Tuning a nanobody against a DksA/TraR zinc finger protein

The target was a zinc finger DksA/TraR C4-type domain-containing protein from the Terrabacteria group.

Target sequence: MEATKISELRRALEQRQTEIQAEVDRMGDEIRSIGQDQGDEKGSLGNHFAEDGTNVTEAERLSTIGDDLREVLAQIEGAIGRLDDGTYGACQRCGKPINPERLEAFPYVAYDIDCQTILERENALRAGR

Starting nanobody, numbered sequentially rather than by an antibody scheme: QVQLQESGGGLVQAGGSLRLSCAASEHLWSFLIMGWFRQAPGKEREFVAAIITIGDRTYYADSVKGRFTISRDNAKRTQYLQMSSLKPEDTAVYYCAAGLRVDYVGKPEEYKYWGQGTQVTVSS

Computed backbone of the complex, before any changes:
């Protein structure tokens, strides 16, 4: 991969990392706010049935989205780390070069297509029967 | 609370144009791939177009290439599907979707969050 292309890729990844980290932080604040008893009112009332299942469901939904965003962030951070240590473009499972067209399309991928398919199958088997 | 909301569907004559919009929550706007799929009655959900949110690389199904254009407006957290030269075969419910992983832009299984869909009907 050309040095100019690597530099542009790193910049794009770092910009996206900053944006996603900010969103993860905002979600953390939002979830905390939903679960937080505002000490001057809700805490003094001590009345948890007024907070009903709607708040719990919303917090669970936001928590799920937050976990997904942290996974996205981890993929980007992983790609930046591989650029830093010179391993970018090598499949993190088998060590073989990742197809350059795949990397150009999806600059954050850690695995070639075959290894990615294997890992997805393995994860599906672990998640359920 | 709606995380992806499509709009802009309707009835249009063949050869006409429509622009679909997909408003995303700020949370889903941070995802790596945004896509459009469509589903006609009795058929499986079909890939239409996608954009990778790093670098804005776009992908289109062969059946719509040259007629449809996907784009994004960051300020409005909205993606668009500009549809031109519409054909009766384009009649379907169109869905906006967001994905964490972008290994297979054309597979609906790679998209975790979906809108409710908007109907596009193209009459001859």
């Amino acid at each position: 991969m050309e040095a100019t292309k690597i530099s542009e890729l790193r910049r794009a990844l770092e910009q996206r990392q900053t944006e996603i980290q900010a969103e993860v932080d905002r979600m953390g604040d939002e979830i905390r706010s939903i679960g937080q008893d505002q000490g001057d009112e809700k805490g003094s009332l001590g009345n948890h049935f007024a907070e009903d299942g709607t708040n719990v469901t919303e917090a669970e939904r936001l928590s799920t989205i937050g976990d997904d965003l942290r996974e996205v962030l981890a993929q980007i951070e992983g790609a930046i780390g591989r650029l830093d240590d010179g391993t970018y473009g090598a499949c993190q499972r088998c060590g073989k070069p990742i197809n350059p067209e795949r990397l150009e399309a999806f600059p954050y991928v850690a695995y070639d297509i075959d290894c990615q398919t294997i890992l997805e199958r393995e994860n599906a088997l672990r998640a359920g029967r | 609370q709606v995380q992806l909301q499509e709009s802009g569907g309707g009835l249009v004559q063949a050869g006409g144009s429509l622009r679909l919009s997909c408003a995303a929550s700020e949370h889903l706007w941070s995802f790596l791939i945004m896509g459009w799929f469509r589903q006609a009655p009795g058929k499986e959900r079909e890939f239409v177009a996608a954009i990778i949110t790093i670098g804005d690389r776009t992908y289109y199904a062969d059946s719509v290439k040259g007629r449809f254009t996907i784009s994004r407006d960051n300020a409005k957290r909205t993606q668009y599907l500009q549809m031109s030269s519409l054909k009766p075969e384009d009649t379907a419910v169109y869905y906006c979707a967001a994905g964490l992983r972008v290994d297979y832009v054309g597979k609906p299984e790679e998209y975790k969050y979906w809108g409710q869909g908007t109907q596009v009907t193209v009459s001859s």

All structures and binding outcomes here were computed, not measured.

Round 1 combined L32K in CDR1 with Y104H in CDR3. Leu32 had rested against the target's Val72 and Tyr108, while Tyr104 touched target Ile113 and hydrogen-bonded to Thr117. Predicted binding was reduced, so the starting design remained the reference, the best design so far. No reliable pose emerged, though placing a charge against nonpolar side chains may have been costly.

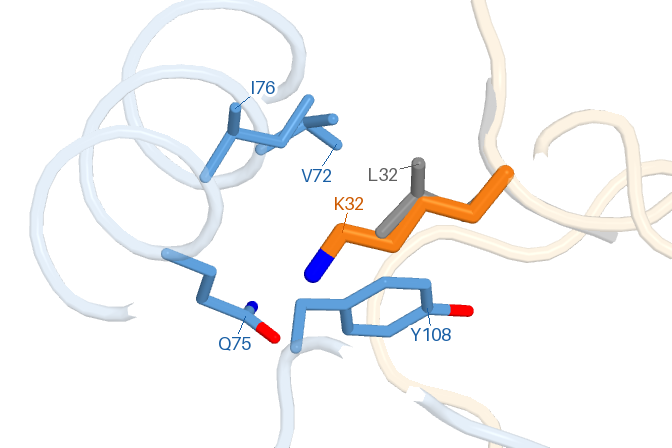
L32K near target Val72 and Tyr108, with the old side chain gray, the new one orange and target residues blue. Each close-up shows one of several predicted models, with close polar atoms joined by dashes; only those that persist from model to model count as bonds in the text.

Round 2 tried L28V and L100Y. Leu28 had grazed target Ile65, and Leu100 lay against the target helix at Asp68, Glu71 and Val72, its backbone bonded to Gln75. The variant was a poorer predicted binder and was dropped. Its placement was uncertain, leaving no contacts to explain why.

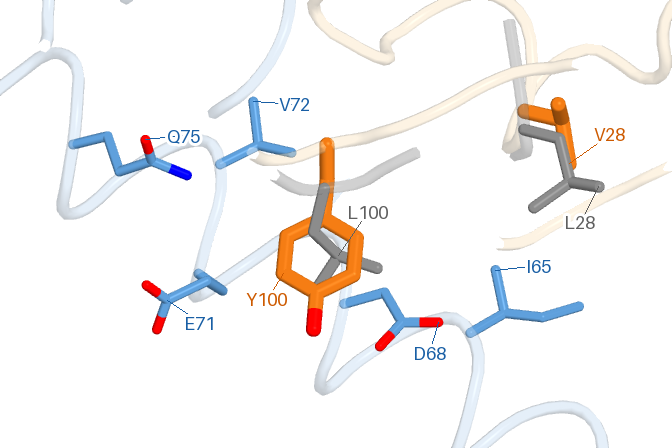
L100Y and L28V beside target Ile65, Asp68, Glu71 and Val72.

Round 3 paired L32F, at the contact with target Val72 and Tyr108, with T53S in CDR2, where threonine hydrogen-bonded to target Arg16. The pair was computed to be unfavorable. Ser53 kept that bond, but Phe32 found no lasting contact, and the binder's Phe31 lost its backbone bond to Arg16. The larger ring may have unsettled CDR1.

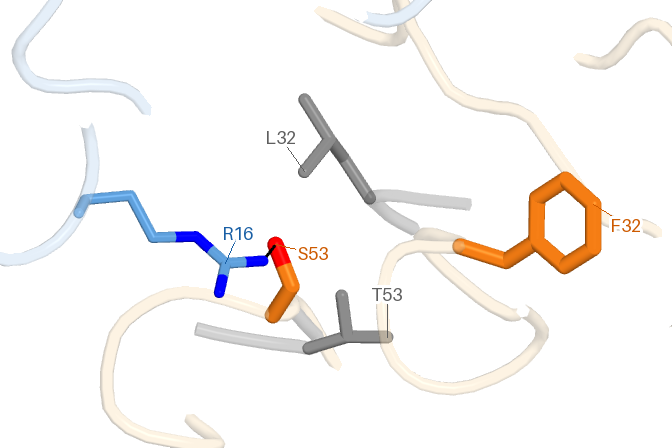
L32F and T53S near target Arg16, with the old binder laid onto the new pose.

Round 4 made I54H and Y59R in CDR2. Ile54 had nestled among target Ala12, Leu13, Arg16 and Ile76, and Tyr59 touched target Ala105. Predicted binding was greatly reduced. No dependable complex was modelled, and the two mutations' effects could not be separated.

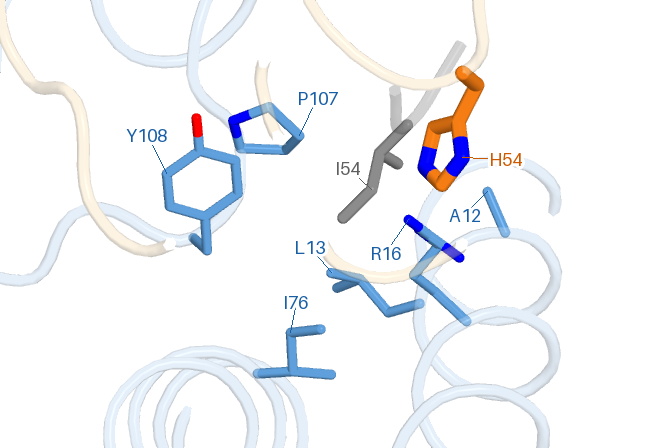
I54H laid onto the earlier pose, near target Ala12, Leu13, Arg16 and Ile76.

Round 5 introduced F31W and K112R. Phe31 had contacted target Asp68 and Leu69, with a backbone bond to Arg16, and Lys112 in CDR3 formed a salt bridge with the same Asp68. The mutations were predicted to diminish binding. The pose was unresolved, but since arginine preserves the charge, tryptophan's bulk seemed the likelier cause.

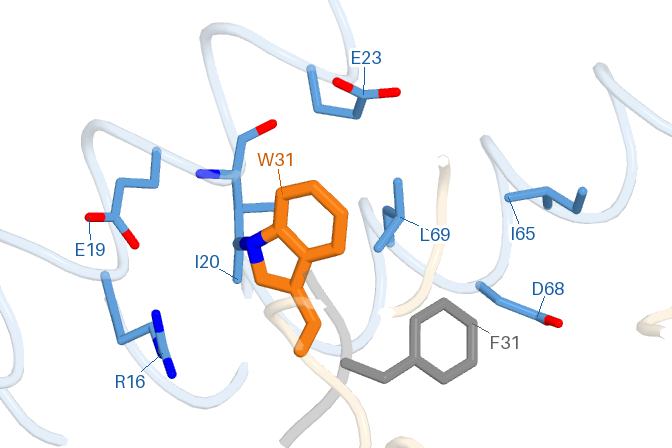
F31W among target Arg16, Ile65, Asp68 and Leu69.

Round 6 altered CDR3 with L100N and D103G. Leu100 had lain along target Asp68, Glu71 and Val72, while Asp103 paired with target Arg102 but sat near the like-charged Glu120. Predicted binding was essentially unchanged, and the reference stayed. The nanobody docked differently, with Asn100 bonding to target Arg16 and the Gly103 backbone to target Arg61, so this said little about the original interface.

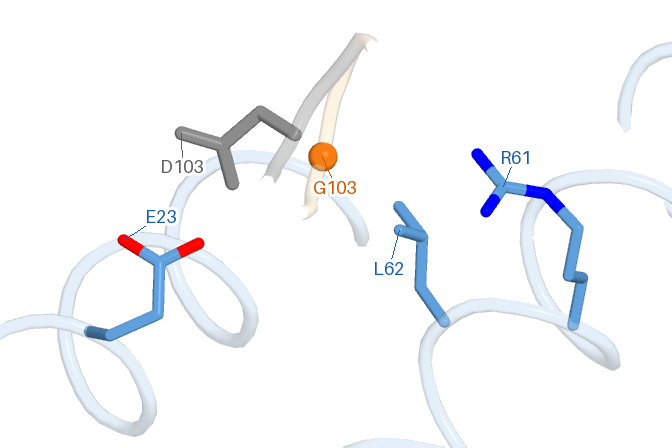
D103G near target Glu23, Arg61 and Leu62, with the old binder laid onto the new pose.

Round 7 tested L32E and Y104F, replacing the leucine against target Val72 and Tyr108 and the tyrosine bonded to target Thr117. The result was a poorer predicted binder. Glu32 gained a salt bridge to target Arg16 but left Val72, and Phe104 still touched target Ile113 but lacked the hydrogen bond. The new charge pair apparently did not repay those losses.

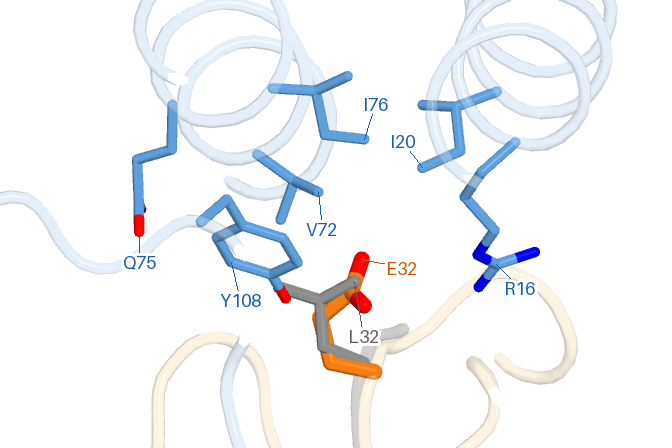
L32E beside target Arg16, Val72 and Tyr108.

Round 8 combined G55T with L100N. Gly55 in CDR2 had no consistent partner, whereas Leu100 touched target Asp68, Glu71 and Val72. Predicted binding improved, and this design became the reference. Thr55 hydrogen-bonded to the backbone of target Ala105 and leaned on Pro107, while Asn100 kept only Val72. The binder's Leu28 and Phe31 also settled against target Ile65. The added grip on the target's 105–107 stretch plausibly helped, although neither mutation was tested alone.

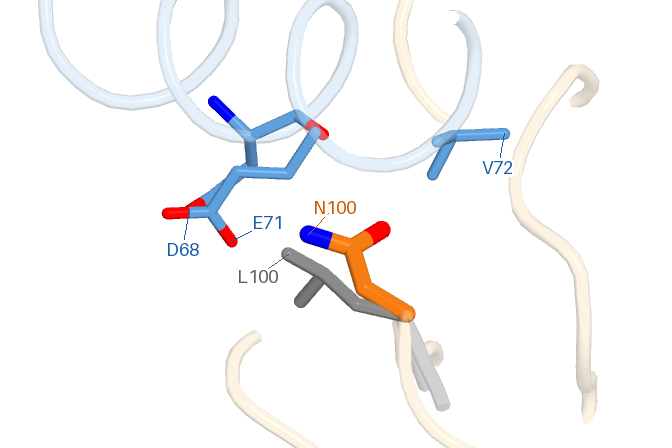
L100N beside target Asp68, Glu71 and Val72.

Round 9 tried H27Y and R57M. His27 had hydrogen-bonded to target Glu23 and Glu30 and touched Met27, and Arg57 formed a salt bridge with target Glu104. The pair was computed to be roughly neutral and was not kept. Tyr27 retained target Met27 and Glu30 and reached Leu69, while Met57 merely rested on target Glu104. New hydrogen bonds from the binder's Ser30 and Asn100 may have offset the lost salt bridge.

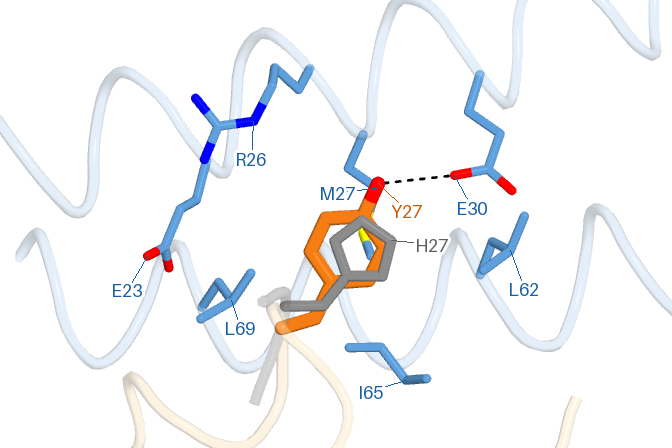
H27Y among target Glu23, Met27, Glu30 and Leu69.

Round 10 made F31R and T53W. Both original residues had hydrogen-bonded to target Arg16, and Phe31 also covered target Ile65, Asp68 and Leu69. This was a far poorer predicted binder, with no trustworthy pose. A positive charge near Arg16 and a bulky ring in place of threonine could each have disrupted that region.

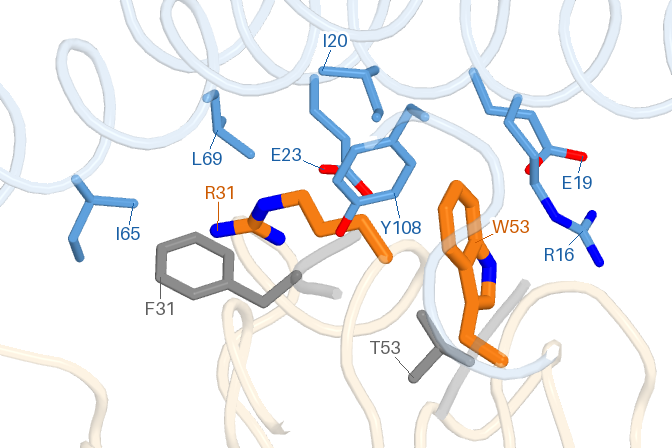
F31R and T53W near target Arg16, Ile65, Leu69 and Tyr108.

Round 11 paired H27M with F31W. His27 had engaged target Glu23, Met27 and Glu30, and Phe31 sat on target Ile65, Asp68 and Leu69. The combination was computed to be strongly unfavorable. The new methionine took up Ile65 and Leu69, while Trp31 only brushed target Arg16, without the backbone bond. As in round 5, tryptophan seemed too large for the site.

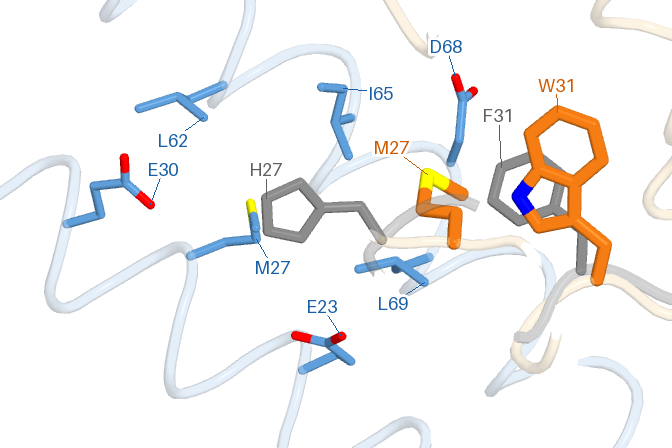
H27M and F31W near target Glu23, Ile65, Asp68 and Leu69.

Round 12 introduced L32Y and Y59L. Leu32 still met target Val72 and Tyr108, while Tyr59 only skimmed target Ala105 and Phe106. Predicted binding fell sharply, and no pose could be assigned with confidence. An aromatic ring may again have fitted poorly at 32, though round 4 also left replacing Tyr59 under suspicion.

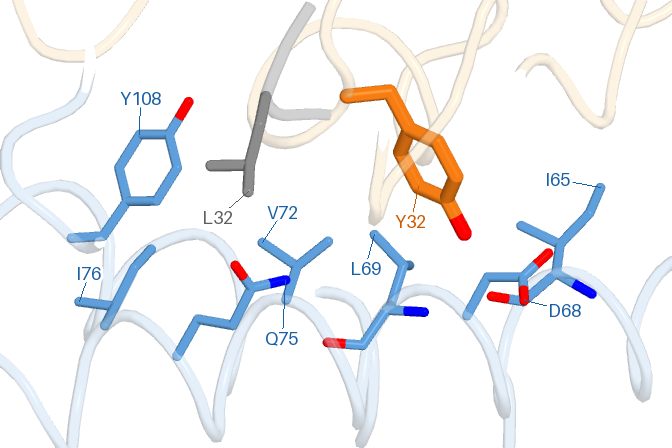
L32Y laid onto the earlier pose, near target Leu69, Val72 and Tyr108.

Round 13 tested T53E and N100D. Thr53 had hydrogen-bonded to target Arg16, and Asn100 touched target Val72. These mutations were predicted to diminish binding greatly. In a changed pose, Asp100 formed a salt bridge with target Arg16 and Glu53 had no stable partner. Offering that arginine an acid apparently could not replace the original hydrogen bonding.

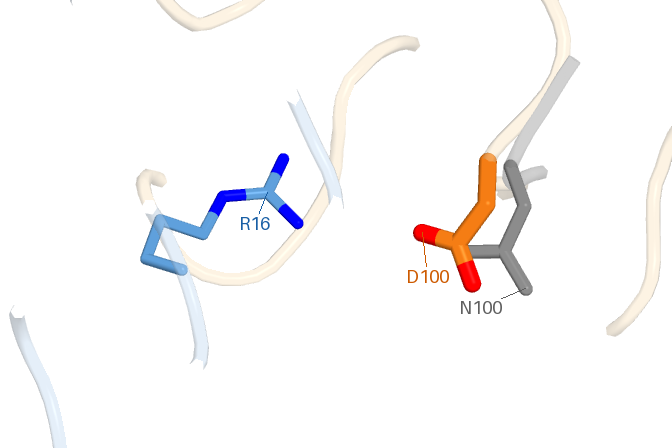
N100D near target Arg16, with the old binder laid onto the new pose.

Round 14 combined I54Q with V102P. Ile54 had contacted target Arg16, Ile76 and Tyr108, and Val102 in CDR3 lay against target Phe106 and Tyr108. The variant was a better predicted binder and became the reference. Gln54 lay along target Arg16 and Pro107, while Pro102 kept valine's partners and added target Val109. Glutamine's flexible, polar side chain may suit the arginine's surroundings, and proline may fit the nonpolar loop, but their contributions were not separated.

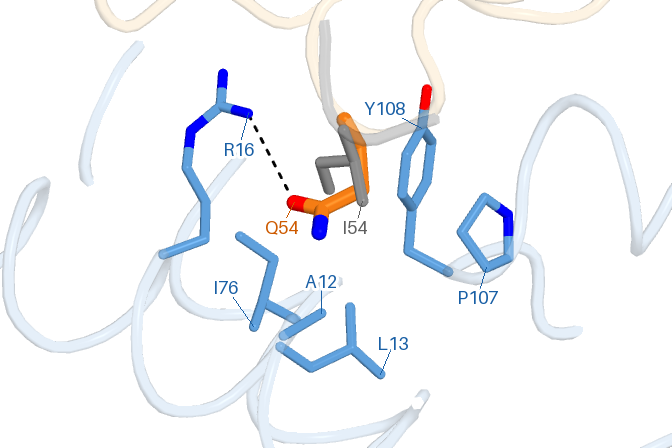
I54Q among target Arg16, Ile76, Pro107 and Tyr108.

Round 15 made S30L alone, in CDR1. Ser30 had touched target Leu69 and bonded through its backbone to Arg16. The mutation was predicted to boost binding and joined the reference. Leu30 kept the backbone bond and spread across target Glu19, Ile20 and Glu23, while Gln54 gained a hydrogen bond to target Tyr108. Leucine probably helped by covering Ile20 and the nonpolar stems of the glutamates.

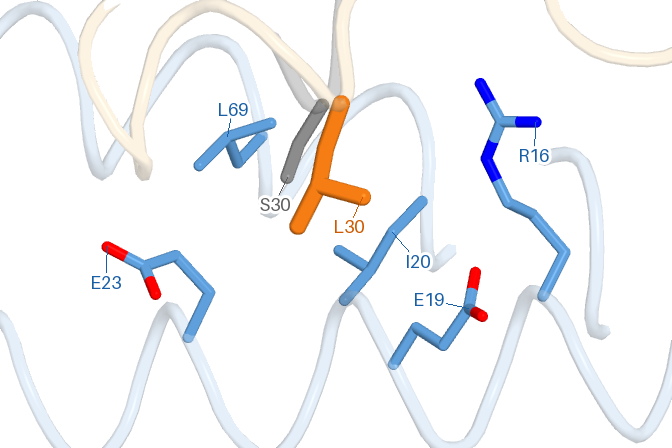
S30L beside target Arg16, Glu19, Ile20 and Glu23.

Round 16 tried L28W and F31Y. Both original residues had rested on target Ile65, with Phe31 also reaching target Asp68, Leu69 and Arg16. Predicted binding was much reduced. Trp28 made no persistent contact, Tyr31 retained only target Leu69, and Gln54 lost target Tyr108. The surface around Ile65 seemed to leave little room for larger side chains here.

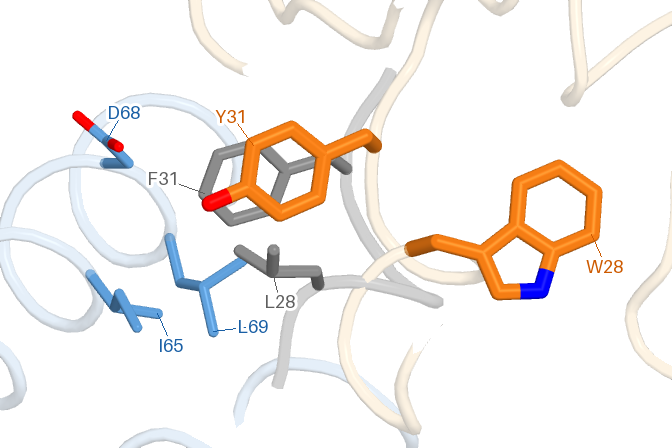
F31Y and L28W near target Ile65, Asp68 and Leu69.

Round 17 made P102I, where proline had touched target Phe106 and Val109. Predicted binding stayed about the same, so the reference kept Pro102. Isoleucine reached the same partners, suggesting that nonpolar contact mattered more here than proline's rigid ring.

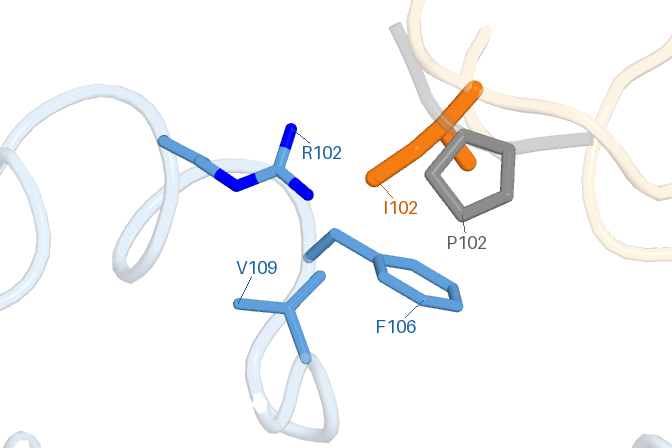
P102I beside target Arg102, Phe106 and Val109.

The best design came from round 15 and carried S30L, I54Q, G55T, L100N and V102P. It was a far better predicted binder than the start, with a confidently modelled interface.

Final sequence: QVQLQESGGGLVQAGGSLRLSCAASEHLWLFLIMGWFRQAPGKEREFVAAIITQTDRTYYADSVKGRFTISRDNAKRTQYLQMSSLKPEDTAVYYCAAGNRPDYVGKPEEYKYWGQGTQVTVSS

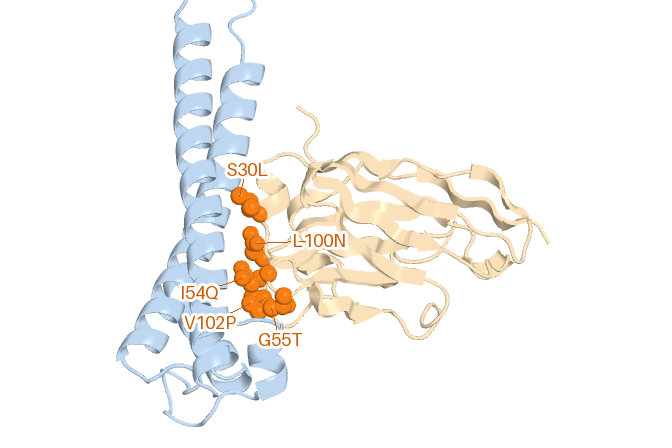
The final complex, with the target pale blue, the binder pale orange and side chains that differ from the start as orange spheres.

The predictions favored a binder that surrounded target Arg16 with neutral hydrogen-bonding groups: the backbone at binder positions 30 and 31, plus Thr53 and Gln54. They also favored closely fitted hydrophobic residues in CDR1, with Leu30 on target Ile20, Leu28 and Phe31 around target Ile65, and Leu32 against target Tyr108. The target stretch from Ala105 to Val109 suited a small hydrogen-bonding threonine at binder position 55 and a nonpolar proline or isoleucine at 102. The best model also retained salt bridges from binder Arg57, Asp103 and Lys112 to target Glu104, Arg102 and Asp68, respectively, although variants lacking either of the first two held level.

The predictions disfavored larger rings or charges at binder positions 31 and 32, a bulky or acidic residue at 53, and replacements of Leu28, Tyr59 or Tyr104. All of those cautions came from paired mutations, so none was pinned to a single residue.